User: The target is the lipoprotein carrier LolA from Pelobium manganitolerans: MVATIERKWKSGGSKKTFFKHNGNYVREKETAPDGKITESYTVYDEDELFASFALGGRPVVTFHDSYHRIEFEAEVNTHALNYVLEQRKLKQSNPEAFNKLMTELQGKPTSRVVFDIPAMATNEQGDWTKRLQIDRRFSKGERRLVFKKLVYADGTESGSTDYDLIFERKTERIK

The starting design is a 65-residue minibinder: EEVTEEQLDRVVKEFRKALRKARRQVRRASSPESINRILFEFWVELEDIAEGMPESFKKLFKFSD

Structure prediction before any mutation:
Amino acid sequence: MVATIERKWKSGGSKKTFFKHNGNYVREKETAPDGKITESYTVYDEDELFASFALGGRPVVTFHDSYHRIEFEAEVNTHALNYVLEQRKLKQSNPEAFNKLMTELQGKPTSRVVFDIPAMATNEQGDWTKRLQIDRRFSKGERRLVFKKLVYADGTESGSTDYDLIFERKTERIK
Amino acid sequence: EEVTEEQLDRVVKEFRKALRKARRQVRRASSPESINRILFEFWVELEDIAEGMPESFKKLFKFSD
């Protein structure tokens, strides 16, 4: 059975996510406002660790704890990553030069988003629709509430992008 | 050049191994700089794993905002 999550932007773009029932991956199709379509994959580790990353979009990796809370989530700088991947042949022919490159990139700005996800609301399908994100590791607790709407393959919908004041109040004491 | 389900299943098994390794490394990391290196090495490892895949799949290693 294939299920679909759909997200739409005010700018006119959209994203569809296609779930493979027994697979360790999900395919996504994103349509830009100008109609350009791109594809990406999210790979899951469904064992007890519940971790994931995406290909073809933003280079995001996520790790969960044993209670399905996000322990860590980060995104690396796309331009730096694309550059490193283009230079990967150096590793095979000149490992010292590649290690030097990696060391030089270590100090460059990254778009790192590192979260603890101490609260989520999930639907009957096991998909989250609301969550609290707190960066506890390096940024001393910046809070963010995230709300999303899901559209499944059979056309049923779950969640909403509307701000949910009840969820905010339920989570306001979590620090 | 189409990616078959069998090709995806095989490469995904190796991706999951790399993912578990990266998770262990991140849990032990002591600085944002170490995490940055771990993540870059993780993505490089994924591309190495995918080298035998069709070109349409390998193009996914061109990331965008």

How does it sit?

Expert: All structures and binding effects here are computed predictions, not laboratory measurements. The binder's first helix lays Phe15 and Leu19 against target Phe53, while its arginines pair with acidic side chains. The second sets Phe40 and Trp43 into a hydrophobic patch around target Leu81, and the third covers target Leu55.

User: Which binds more tightly, the start or a design changing binder Trp43 to Ser and Glu51 to Gln?

Expert: The start, by a wide predicted margin. Trp43 rests against target Phe53, Pro59 and Leu81, and Glu51 pairs with target Arg88. The variant cannot be placed reliably, so lost ring packing is only a plausible cause.

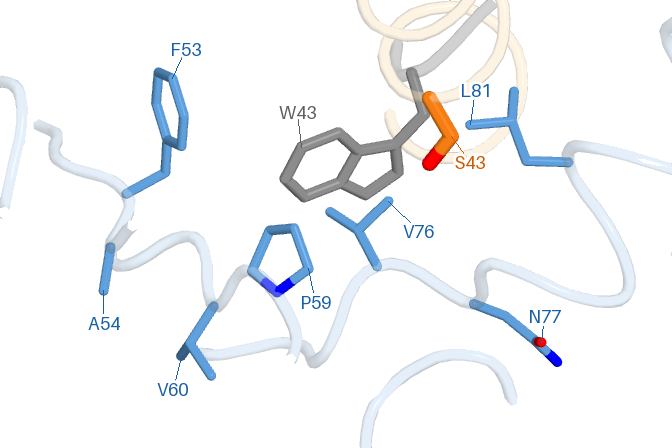
Trp43 to Ser, with the old side chain gray, the new one orange, and target residues including Phe53, Pro59 and Leu81 blue. The close-ups each come from a single predicted structure, whose polar contacts are dashed; the text goes by what most predictions agree on, which may be fewer bonds.

User: Would Leu39 to Arg with Asp65 to Glu loosen the hold?

Expert: Yes, the modelled hold loosens greatly. Arg39 leaves target Val76 for Ala74 and the Glu75 backbone, while binder residue 65 switches its hydrogen bond from target Thr78 to His79. A charge may suit that greasy patch poorly, though neither substitution is isolated.

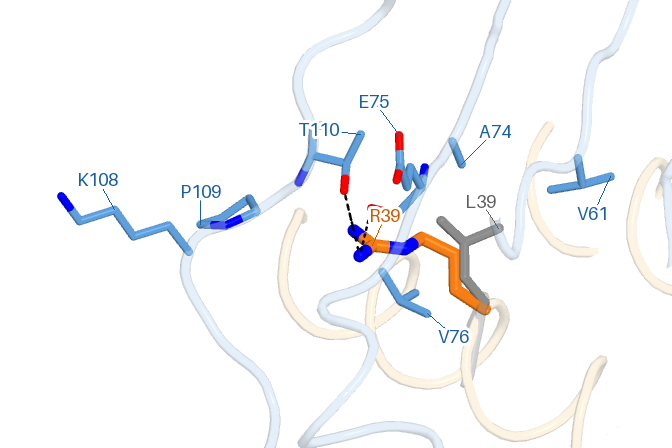
Leu39 to Arg near target Ala74, Glu75 and Val76.

User: Any binding penalty from Arg23 to Glu?

Expert: None predicted, and no bonus, so the start stays. The salt bridge to target Glu71 and hydrogen bond to the His64 backbone disappear, but Glu23 touches target Ala51 and Phe63, perhaps compensating.

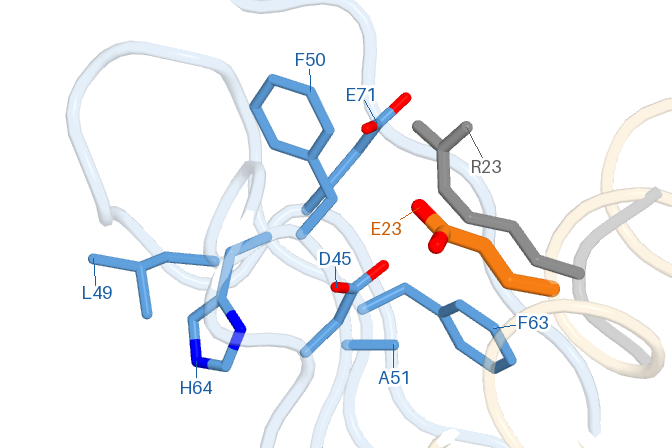
Arg23 to Glu near target Ala51, Phe63 and Glu71.

User: Is Ile35 to Val an upgrade or a downgrade?

Expert: A predicted upgrade, and it becomes the current lead. This second-helix position keeps target Phe72 and adds Val113 and Phe138, while binder Arg27 gains a hydrogen bond to target Arg137. The smaller side chain may let the helix settle closer.

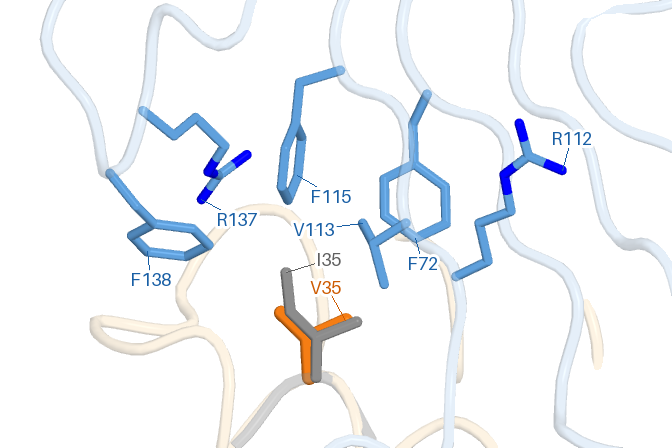
Ile35 to Val near target Phe72, Val113 and Phe138.

User: After Leu19 to Tyr, how well does it bind?

Expert: Probably about as well, by prediction, so leucine stays. The ring trades target Ala51, Ser52 and Phe53 for Phe50, Val61 and Phe63, apparently an even hydrophobic exchange.

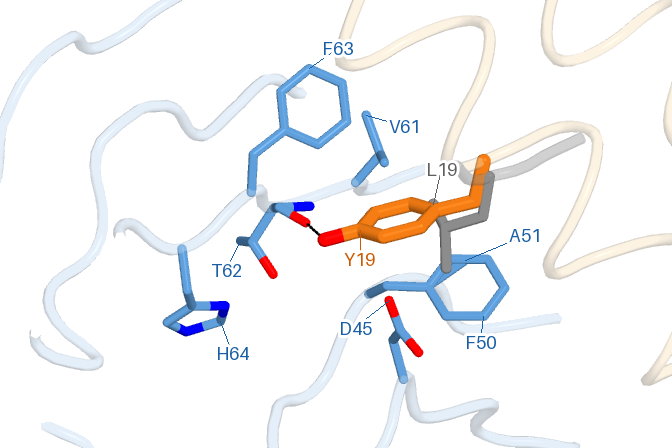
Leu19 to Tyr near target Phe50, Val61 and Phe63.

User: Compare Glu5 to Arg plus Arg27 to Tyr with the current lead: which binds more tightly?

Expert: The current lead is predicted to. Glu5 only grazes the target, and Arg5 finds no stable partner. Tyr27 reduces the salt bridge with target Glu71 to a hydrogen bond and loses target Arg137, possibly the costlier change.

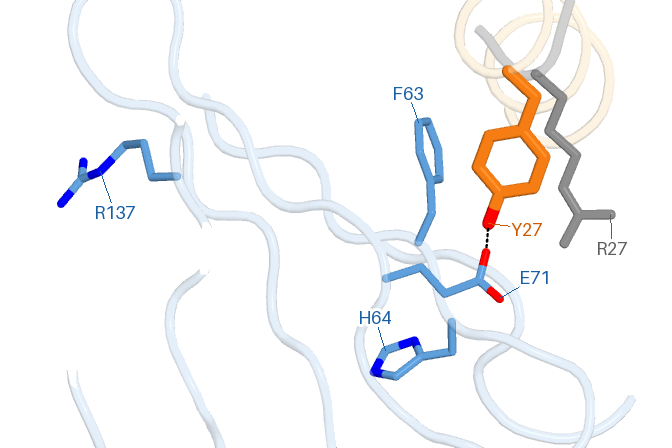
Arg27 to Tyr near target Glu71 and Arg137.

User: Would you expect Glu51 to Tyr to loosen the hold?

Expert: Yes, it loosens in the prediction. This loop residue still touches target Arg88, but the salt bridge is gone, suggesting that a ring cannot replace the negative charge.

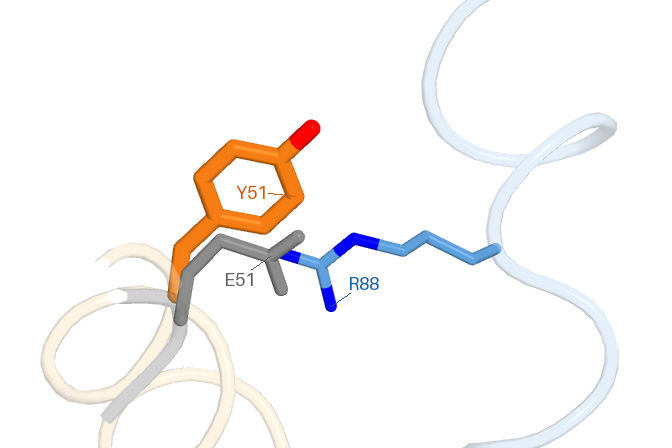
Glu51 to Tyr beside target Arg88.

User: Any penalty from Arg23 to Trp with Trp43 to Ser?

Expert: Yes, a large computed penalty, with no dependable binding arrangement. The arginine that pairs with target Glu71 and the ring against target Pro59 and Leu81 both go. Both Ser43 designs fare badly, which casts suspicion on serine without isolating it.

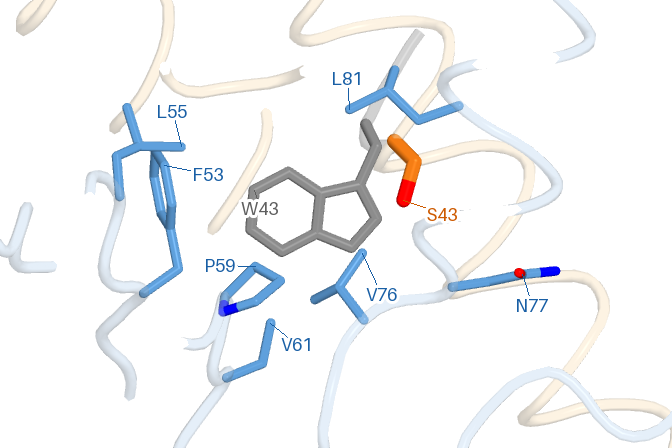
Trp43 to Ser near target Phe53, Pro59 and Leu81.

User: Is Asp9 to Ser an upgrade or a downgrade?

Expert: Neither; a predicted sideways move. Serine gives up a salt bridge to target Lys20 and merely brushes Lys20 and Tyr25, so this first-helix pairing seems dispensable.

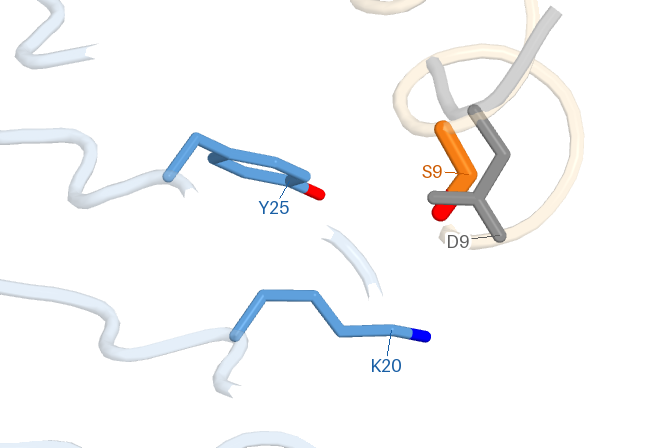
Asp9 to Ser near target Lys20 and Tyr25.

User: After Val12 to Ala and Phe40 to Met, how well does it bind?

Expert: Expected binding is about the same. Ala12 keeps target Tyr25 but loses Val43. Met40 holds target Val76, Ala80, Leu81 and Val84 while losing Met102, Leu105 and Thr110, so covering the patch's core may suffice.

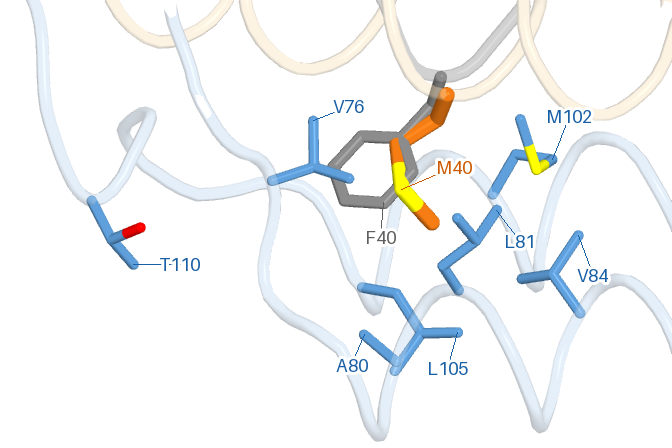
Phe40 to Met near target Val76, Leu81 and Val84.

User: Which binds more tightly, the Phe42 to Trp design or the current lead?

Expert: Neither; they are modelled as equivalent, so the lead still carries only Val35 as a change. Both rings touch target Phe53 and Val61, and the extra bulk finds no new partner.

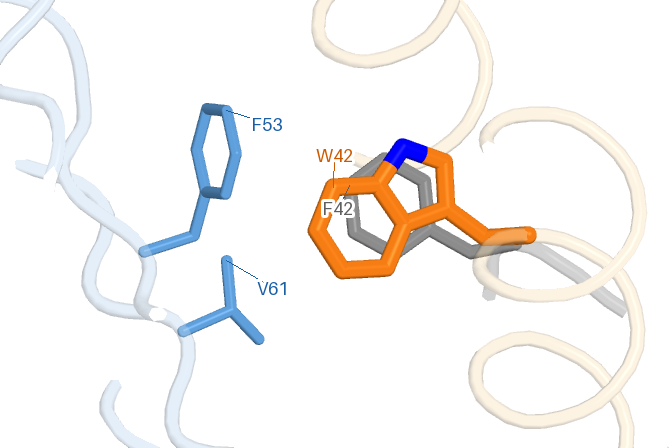
Phe42 to Trp near target Phe53 and Val61.

User: Would Pro32 to Asp with Trp43 to Phe loosen the hold?

Expert: No, the predicted hold tightens, and both join the current lead. Asp32 exchanges contact with target Phe138 for a salt bridge to Arg112. Phe43 keeps target Pro59 and Leu81, trading Phe53, Val60 and Val76 for Leu55 and Val61. The new charge pair, the smaller ring's fit, or both could be responsible.

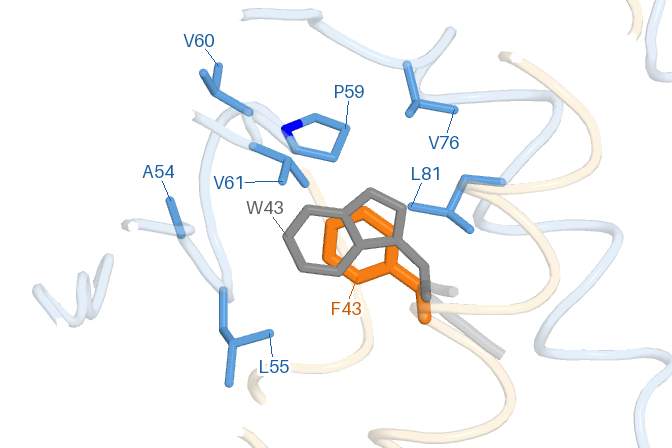
Trp43 to Phe near target Leu55, Pro59, Val61 and Leu81.

User: Any penalty from Leu19 to Lys with Phe42 to Val?

Expert: Yes, a heavy one is predicted. Lys19 hydrogen-bonds to the backbone of target Val43 and Ala51 but loses Phe50 and Phe63, while binder residue 42 shifts from target Val61 to Phe53. Burying a charge and shrinking a hydrophobic side chain could both hurt.

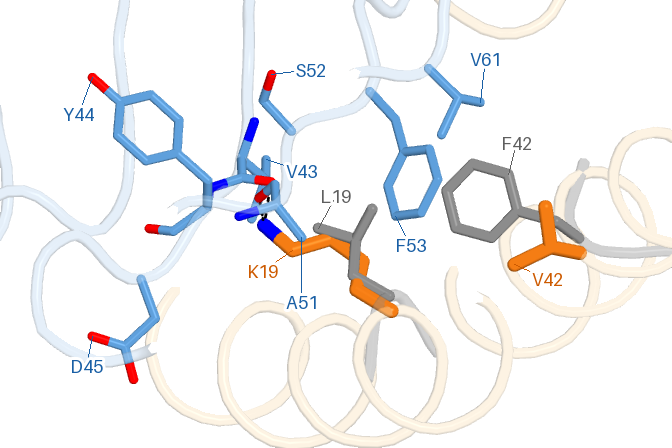
Leu19 to Lys and Phe42 to Val near target Val43, Ala51, Phe53 and Val61.

User: Is Phe15 to Tyr an upgrade or a downgrade?

Expert: Neither, as modelled. Either ring lies against target Phe53, and the added hydroxyl gains no partner.

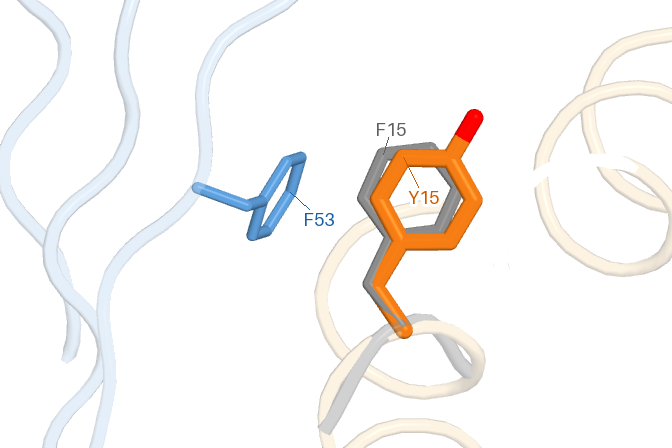
Phe15 to Tyr beside target Phe53.

User: After Asn36 to Gln, how well does it bind?

Expert: About as well as before, the prediction suggests. The longer amide leaves target Gln106, hydrogen-bonds to the backbone of target Asn77 and Gly107, and packs against nearby residues. The new contacts seem only to offset the old.

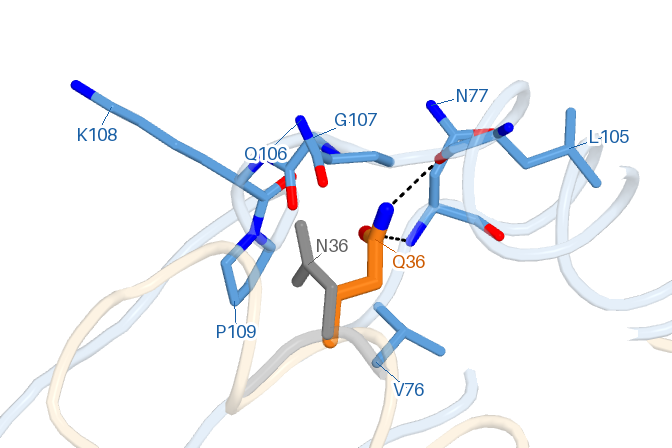
Asn36 to Gln near target Asn77, Gln106 and Gly107.

User: Compare Val12 to Ile plus Phe57 to Ser with the current lead: which holds tighter?

Expert: The current lead, by far, in the prediction. Ile12 leaves target Tyr25 and Tyr41 for Val43, and Ser57 loses faint contact with target Glu39, Tyr41 and Leu55. These changes hardly explain so large a drop; Phe57 might support the binder's third helix.

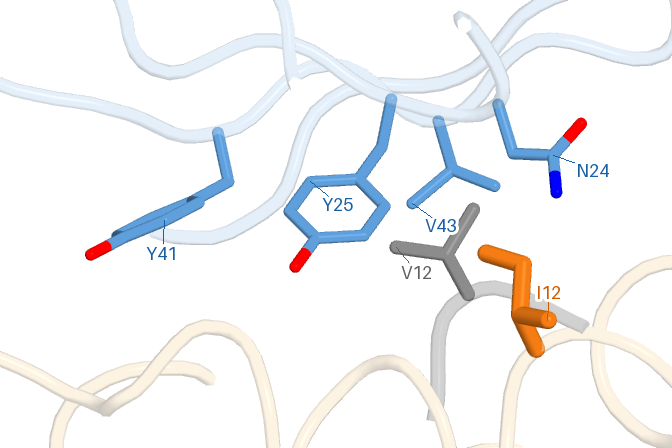
Val12 to Ile near target Tyr25, Tyr41 and Val43.

User: Would Arg23 to Glu loosen the current lead's hold?

Expert: Yes, computed binding weakens. Glu23 loses target Phe50, His64 and Glu71, and sits near the like charge of target Asp45. That repulsion does not appear when the starting design takes this substitution, which may explain why it is neutral there.

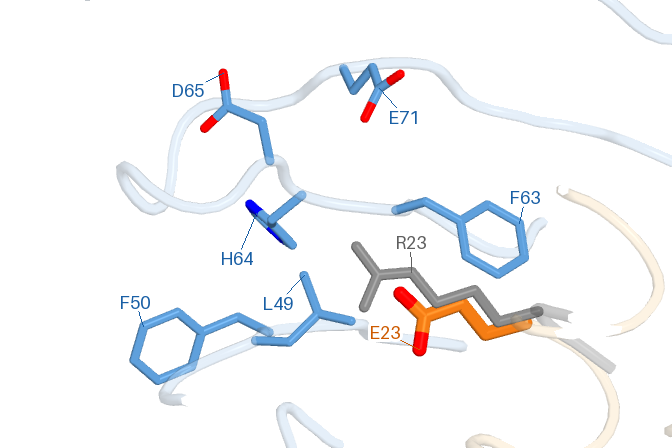
Arg23 to Glu near target Phe50, His64 and Glu71.

User: Which design is best overall?

Expert: The one carrying Pro32 to Asp, Ile35 to Val and Trp43 to Phe. It has a confidently modelled interface and is predicted to bind far better than the start: EEVTEEQLDRVVKEFRKALRKARRQVRRASSDESVNRILFEFFVELEDIAEGMPESFKKLFKFSD

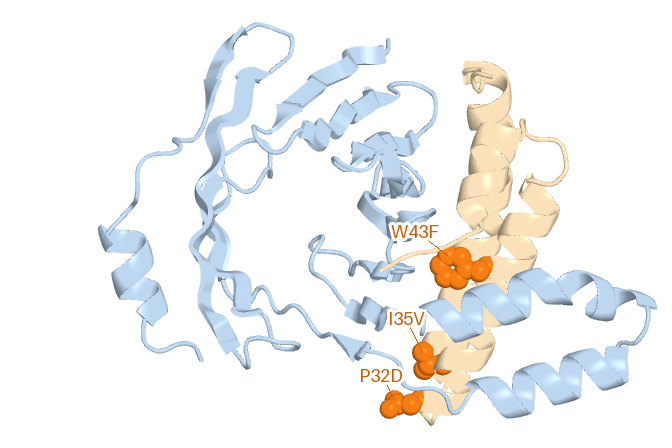
The final complex, with the target pale blue, the binder pale orange and the changed side chains as orange spheres.

User: What does this target want from a binder?

Expert: The predictions favor a hydrophobic core, with binder Leu19, Leu39, Phe40, Phe42 and Phe43 covering target Phe53, Val61, Val76 and Leu81. They favor an aromatic ring at binder position 43 and valine over isoleucine at 35, and tolerate Tyr19, Met40 and Trp42.

Around that core they favor complementary charges: binder Arg23 and Arg27 against target Glu71, binder Glu51 against target Arg88, and possibly binder Asp32 against target Arg112.

They argue against Tyr51 in the binder, and against Glu23 in the final design. Charges at 19 or 39, serine at 43 or 57, and tyrosine at 27 also look risky, though each appears only alongside another substitution.